# Fitting a helical minibinder to a DUF1330 protein

How can a binder grip a surface where greasy aromatic rings lie among charges of both signs? Rings favor nonpolar cover, while charged groups need water or a suitable partner. That is the problem at this site on a DUF1330 domain-containing protein from Pseudomonadota, which spans a helix, nearby strands and a loop.

Target sequence: MSDKVYVIANFEISNSEEFRNYEKGFFGILKKHGGEFITFDDTPEKIEGEELKGRVAMWTFNSKNEFDSWYNDEEYQKLSKDHRHPNSVMHNLSVIKSLG

The starting minibinder, 87 residues long: NEDEEELLEGMSPEERLEYRIQDLIDFIDNAVLMRKFKLKSIKREYRRGGENAEENVRKMIKELKLFVIDVREDIAEKLEKIEKVLQ

Here is the predicted structure of the unmutated complex.
Amino acid sequence: MSDKVYVIANFEISNSEEFRNYEKGFFGILKKHGGEFITFDDTPEKIEGEELKGRVAMWTFNSKNEFDSWYNDEEYQKLSKDHRHPNSVMHNLSVIKSLG
Amino acid sequence: NEDEEELLEGMSPEERLEYRIQDLIDFIDNAVLMRKFKLKSIKREYRRGGENAEENVRKMIKELKLFVIDVREDIAEKLEKIEKVLQ
């Protein structure tokens, strides 16, 4: 049985130059915790419901525990605090369970 | 940065060199992966087509060029740090 979780983020980037510093460090820390990037889309097409604002990105971890270890990693928190928080508006960051 | 410098203070010169080289290898791998996803995003936008596709692709290419420039500068800086360990 898979304990895999999916992470979904929707956020607006307000300073692309500074946000690149977050992007340049993201995958290394993700890999450290066994995470895998799936996709992103800066122009998601609305079919129904509320419009998403800005980038949608998705990645995955083999378990909630690995998500927690990643999110609570001091290296990730510093990367996020220095480069993501001041340069973006997070509209949604959610963890979704896998069906297996 | 300050946290990285604290880690390095506990290392021998050989360990610091290994750390700096591995850090650059990891940085390059991350940058290659990000460029790949950005290129895939450009290809997807072109395939979707539509009224704004060309304009969007042009913006995405501009952003990717800026990313490549930033990465090049960062690689040069990391090489300087490696060279400094040898001094």

Nothing here is measured in a lab: the structures are modelled, and each outcome reflects how a computer rates the interface. Every design is compared with the template, the best design so far. Changed residues always belong to the binder, whose second and third helices face the site.

Design 1. What happens with glutamate in place of Arg44, serine in place of Glu45 and leucine in place of Asp74? Arg44 hydrogen-bonds to target Thr39 and Phe40 and rests against Asp41. Glu45 grazes target Thr43, and Asp74 forms a salt bridge with target Lys24. Prediction: binding is reduced, and no reliable complex emerges. The new glutamate may repel target Asp41, while leucine cannot keep the salt bridge.

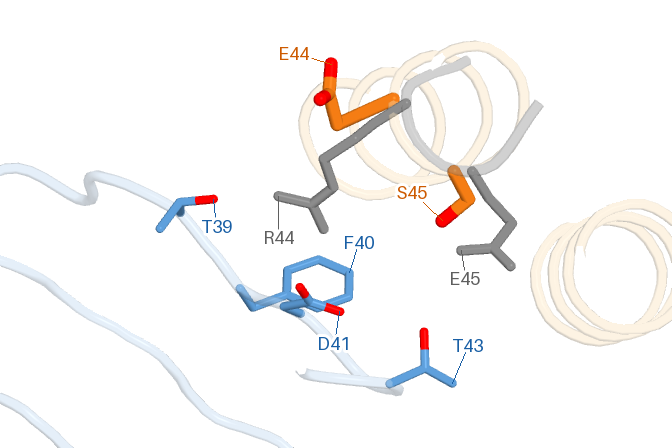
Glutamate at 44 and serine at 45 near target Thr39, Phe40, Asp41 and Thr43, with old side chains gray, new ones orange and target residues blue. Throughout, dashed lines are the polar contacts of just the one model drawn; the text follows the consensus of the predictions, so the two can differ.

Design 2. What about leucine in place of Phe27 and aspartate in place of Glu63? The binder's Phe27 lies against target Lys24, and Glu63 pairs with target Arg20, close to the like-charged Glu23. Prediction: binding is essentially unchanged, so the template stays. Leucine still meets Lys24 and aspartate still pairs with Arg20, suggesting that both preserve the relevant chemistry.

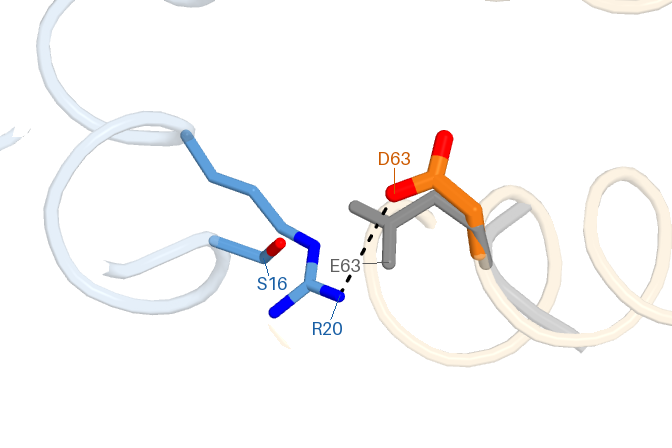
Aspartate at 63 with target Ser16 and Arg20.

Design 3. How does alanine in place of Arg58 combine with aspartate in place of Glu63? Arg58 has no lasting target contact, while Glu63 bridges to target Arg20. Prediction: binding is improved, making this the template. Aspartate keeps the bridge. Binder Phe37 now reaches target Phe40, Arg44 pairs with target Asp41, and Glu45 hydrogen-bonds to target Thr43. Design 2 gains these same contacts, however, so they do not explain the improvement by themselves.

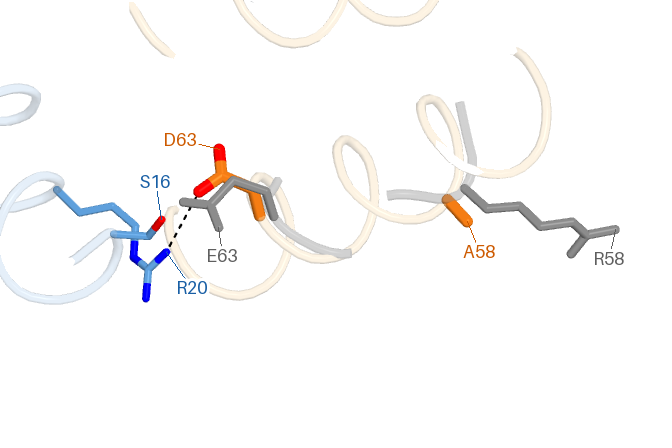
Aspartate at 63 and alanine at 58, with target Ser16 and Arg20.

Design 4. What comes of isoleucine in place of Asn30, aspartate in place of Leu66 and glutamate in place of Asp74? The old residues touch target Phe27, Arg20 and Lys24, respectively, the last through a salt bridge. Prediction: binding is greatly reduced, with no dependable placement of the binder. Isoleucine cannot offer asparagine's hydrogen bonds and aspartate removes nonpolar cover from Arg20, though no single cause is isolated.

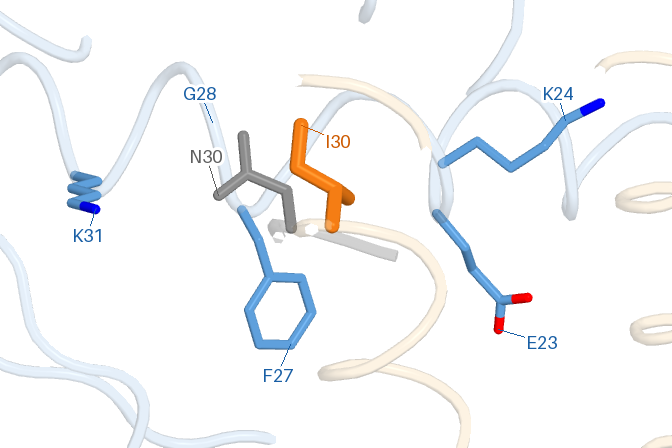
Isoleucine at 30 near target Glu23, Lys24, Phe27, Gly28 and Lys31.

Design 5. What follows from glutamine in place of Glu45, lysine in place of Arg48 and glutamate in place of Asp70? Glu45 and Arg48 hydrogen-bond to target Thr43, and Arg48 also pairs with Asp41. Asp70 bridges to target Arg20 and touches Lys24. Prediction: improved binding, and all three changes are carried forward. The bonds at 45 and 48 survive, while Glu70 pairs with both Arg20 and Lys24. Its longer reach may help, despite the nearby negative charge of target Glu17.

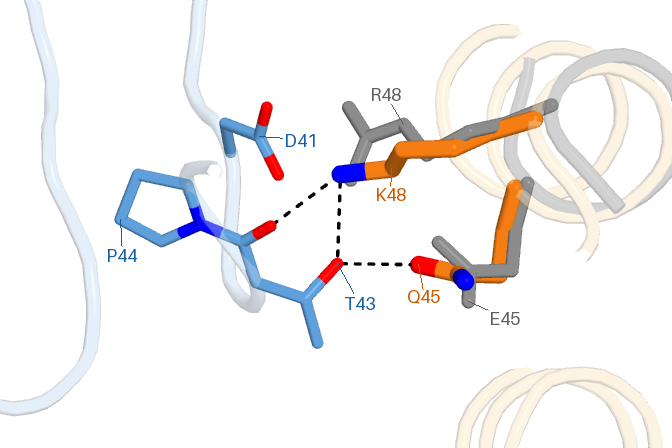
Lysine at 48 and glutamine at 45 with target Asp41, Thr43 and Pro44.

Design 6. What about lysine in place of Met34 and proline in place of Phe37? Met34 lies against target Glu23 and Phe27, while the binder's Phe37 nestles among target Phe27, Phe37 and Phe40. Prediction: binding is sharply reduced, and the model finds no convincing arrangement. Proline removes the ring and probably distorts the helix, while lysine brings charge beside an aromatic patch.

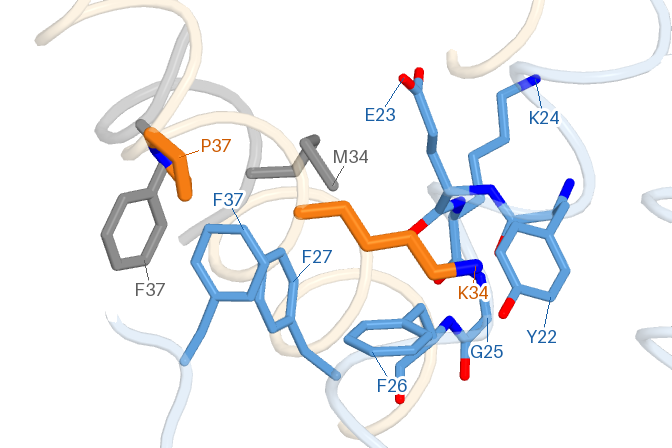
Proline at 37 and lysine at 34, overlaid on the earlier design's pose, near target Glu23, Phe27 and Phe37.

Design 7. What happens with glutamine in place of Lys38 and tyrosine in place of Phe67? Lys38 pairs with target Glu23, near the like-charged Arg55, and Phe67 covers target Arg20 and Lys24. Prediction: a large reduction in binding, without a trustworthy complex. Glutamine gives up the salt bridge, and tyrosine's hydroxyl may fit poorly. Either could be responsible.

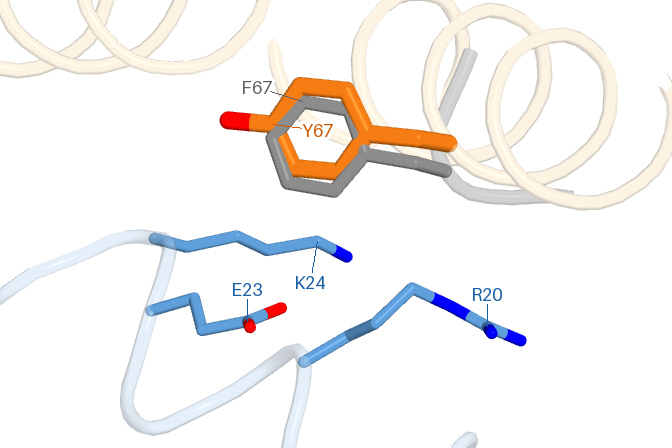
Tyrosine at 67 near target Arg20, Glu23 and Lys24.

Design 8. What comes of leucine in place of Ile21 and arginine in place of Glu83? Neither old residue consistently touches the target. Prediction: binding is improved, and this becomes the template. The new residues also stay clear, but binder Asn30 regains hydrogen bonds to the backbone of target Glu23 and Lys24. The effect is presumably indirect, perhaps through how the helices settle.

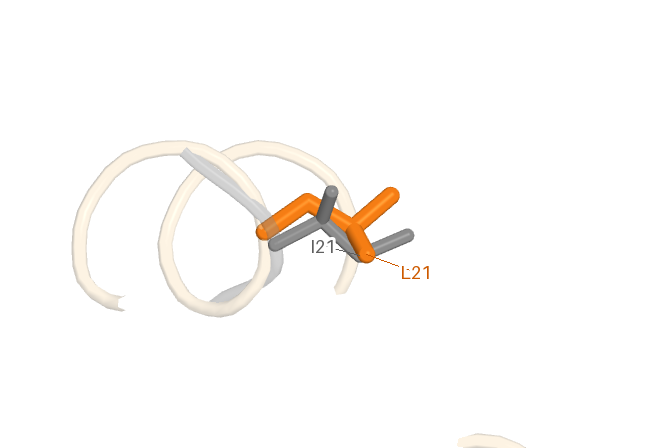
Leucine at 21, with no target residue close enough to draw.

Design 9. How about leucine in place of Met34 and tryptophan in place of Phe67? Met34 touches target Glu23 and Phe27, and Phe67 rests on target Arg20 and Lys24. Prediction: binding is reduced. Both replacements keep these partners, but Asn30 loses the backbone bonds it has just regained. The branched leucine or the larger ring may nudge the binder out of position.

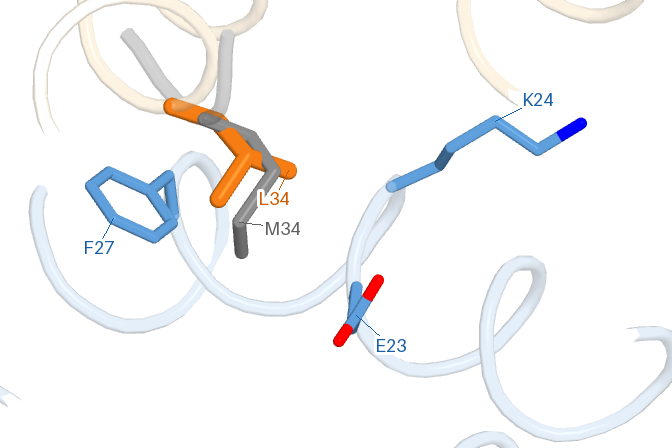
Leucine at 34 with target Glu23, Lys24 and Phe27.

Design 10. What follows from tryptophan in place of Asp3 and tyrosine in place of Glu70? Asp3 only brushes target Lys78, whereas Glu70 bridges to target Arg20 and Lys24. Prediction: binding is strongly reduced, and the binder's position becomes uncertain. Losing the acid between these positive side chains is the likelier cause, although the tryptophan may contribute.

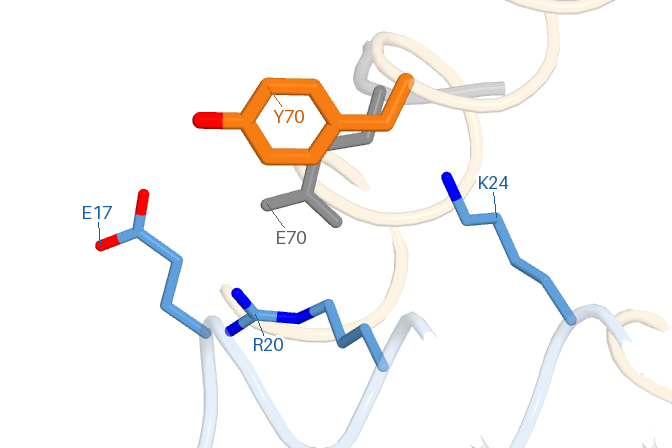
Tyrosine at 70 near target Glu17, Arg20 and Lys24.

Design 11. What about glutamine in place of Met34 and arginine in place of Lys48? Met34 contacts target Glu23 and Phe27, while Lys48 engages target Asp41 and Thr43. Prediction: binding stays much the same, as does the template. Glutamine keeps methionine's contacts and adds a hydrogen bond to the Glu23 backbone, and arginine does lysine's job. Similar shape at 34 and similar charge at 48 seem sufficient.

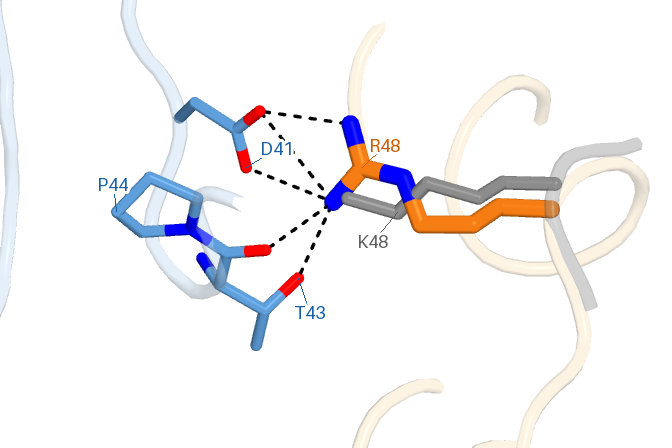
Arginine at 48 with target Asp41, Thr43 and Pro44.

Design 12. What happens with valine in place of Lys38 and glutamine in place of Lys48? These lysines pair with target Glu23 and Asp41, respectively, and Lys48 also hydrogen-bonds to Thr43. Prediction: binding is greatly reduced. Neither replacement holds a contact, and binder Phe37, Arg44 and Gln45 lose interactions with target Phe40, Asp41 and Thr43. Removing both positive charges probably loosens this whole stretch of helix from the target.

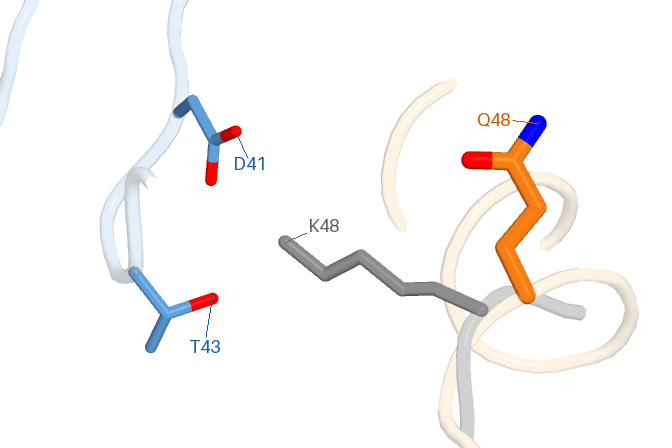
Glutamine at 48 with target Asp41 and Thr43.

Design 13. What comes of glutamine in place of Pro13 and lysine in place of Ile25? Both positions are on the second helix, without persistent target contacts. Prediction: improved binding makes this the template. Neither new residue engages the target, and Lys48 even loses its salt bridge to target Asp41, so the contacts do not account for the gain.

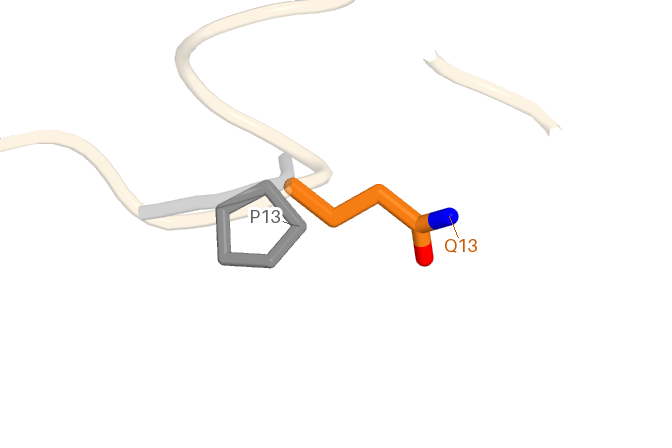
Glutamine at 13, with no target residue near enough to show.

Design 14. How about glutamate in place of Leu33 and lysine in place of Met34? Both old residues cover target Phe27, and Met34 also meets Glu23. Prediction: binding is heavily reduced, with no credible docking. Charged groups probably make poor cover for that ring, a reading consistent with the neutral glutamine tolerated at 34.

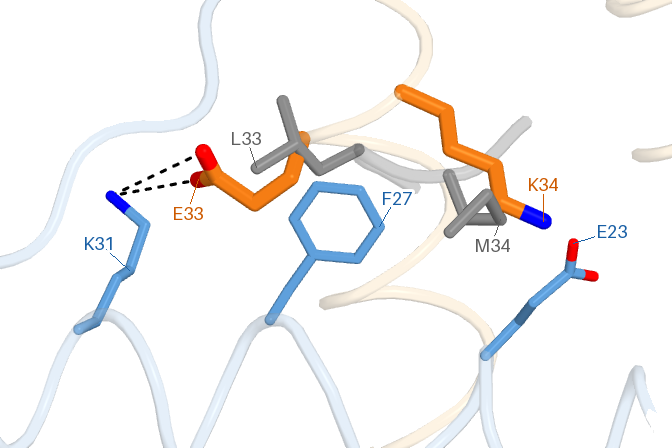
Lysine at 34 and glutamate at 33 near target Glu23, Phe27 and Lys31.

Design 15. What follows from serine in place of Asn1, alanine in place of Asp3 and glutamine in place of Arg44? The first two have no regular partners, while Arg44 bonds to the backbone of target Phe40 and pairs with Asp41. Prediction: binding is about unchanged, and the template is kept. Glutamine lets go of the target, but Lys48 recovers its bridge to Asp41, which may compensate.

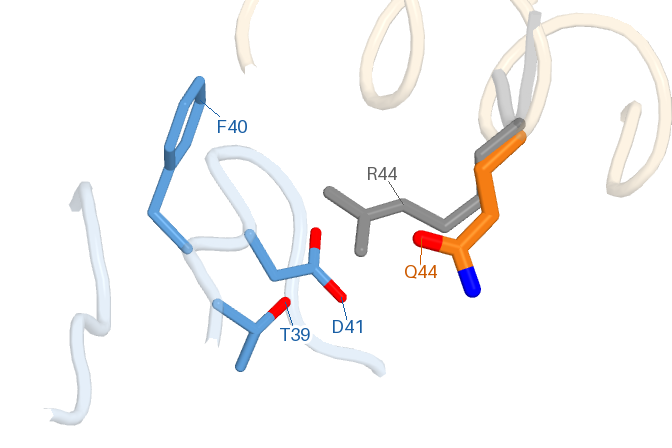
Glutamine at 44 with target Thr39, Phe40 and Asp41.

Design 16. What about alanine in place of Leu33, serine in place of Phe37 and leucine in place of Gln45? Leu33 touches target Phe27, the binder's Phe37 meets the target's phenylalanine cluster, and Gln45 hydrogen-bonds to target Thr43. Prediction: a large reduction in binding. Alanine still touches Phe27, but serine reaches only Phe40 and leucine merely skims Thr43. Thinner aromatic cover and the missing hydrogen bond are plausible causes.

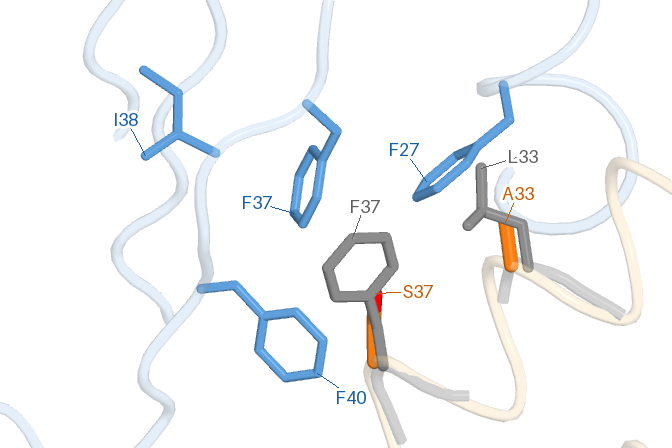
Serine at 37 and alanine at 33 with target Phe27, Phe37, Ile38 and Phe40.

Design 17. What happens with isoleucine in place of Phe37 and tryptophan in place of Asp63? The binder's ring sits among target Phe27, Phe37 and Phe40, and Asp63 pairs with target Arg20. Prediction: binding is sharply reduced, leaving no reliable bound structure. Isoleucine may not fill the ring's space, and tryptophan trades a salt bridge for bulk.

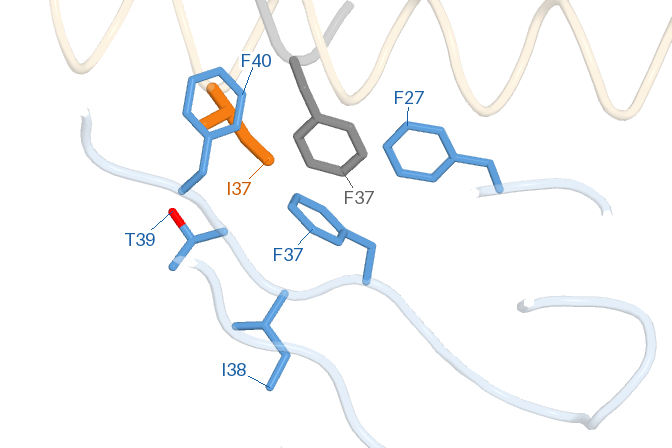
Isoleucine at 37 near target Phe27, Phe37, Ile38, Thr39 and Phe40.

Design 18. What comes of tyrosine in place of Phe27 and proline in place of Phe37? The binder's Phe27 leans on target Lys24, and its Phe37 on the target's aromatic cluster. Prediction: binding is greatly reduced, and the model cannot place the binder with confidence. As in design 6, a lost ring and a disturbed helix are likely reasons, leaving the tyrosine's effect unknown.

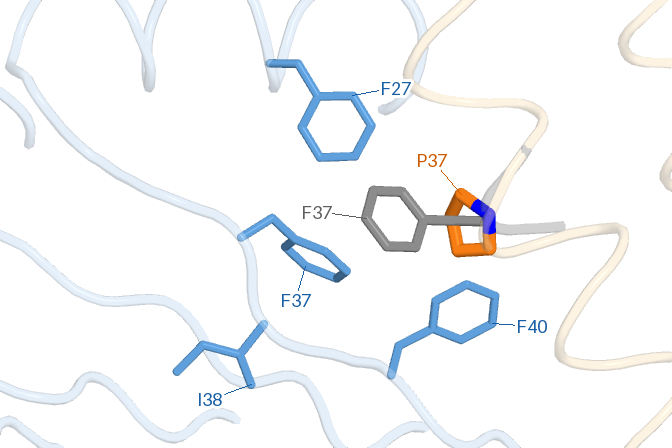
Proline at 37, overlaid on the earlier design's pose, near target Phe27, Phe37, Ile38 and Phe40.

The best overall is design 13, which accumulates the changes of designs 3, 5, 8 and 13. Its interface is confidently modelled, and its predicted binding is greatly improved over the start.

Final sequence: NEDEEELLEGMSQEERLEYRLQDLKDFIDNAVLMRKFKLKSIKRQYRKGGENAEENVAKMIKDLKLFVIEVREDIAEKLEKIRKVLQ

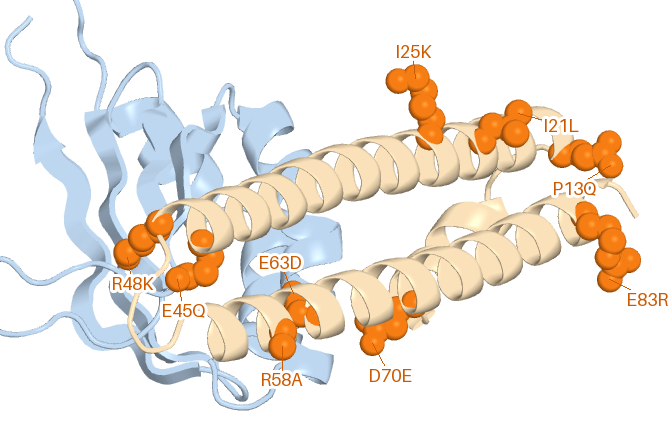
The final complex, with the target pale blue, the binder pale orange and side chains that differ from the start as orange spheres.

So what does this target want? Every design combines changes, so the lessons for single positions are inferences. At the center, the predictions favor phenylalanine at binder position 37 against target Phe27, Phe37 and Phe40. Beside it go leucine at 33, methionine or glutamine at 34, and asparagine at 30 to hydrogen-bond with the target's helical backbone.

Around this core, they favor complementary charge. Acids at 63, 70 and 74 face target Arg20 and Lys24, with nonpolar cover from Leu66, Phe67 and phenylalanine or leucine at 27. Lysine at 38 meets target Glu23, while glutamine at 45 and lysine or arginine at 48 serve the target's Asp41 to Thr43 loop. Arg44 appears dispensable when Lys48 can pair with Asp41. Positions away from the interface are also worth varying.

The predictions argue against proline or nonaromatic residues at 37, charges over target Phe27, larger rings at 67, an acid at 44, and giving up the charges at 38, 63 or 70.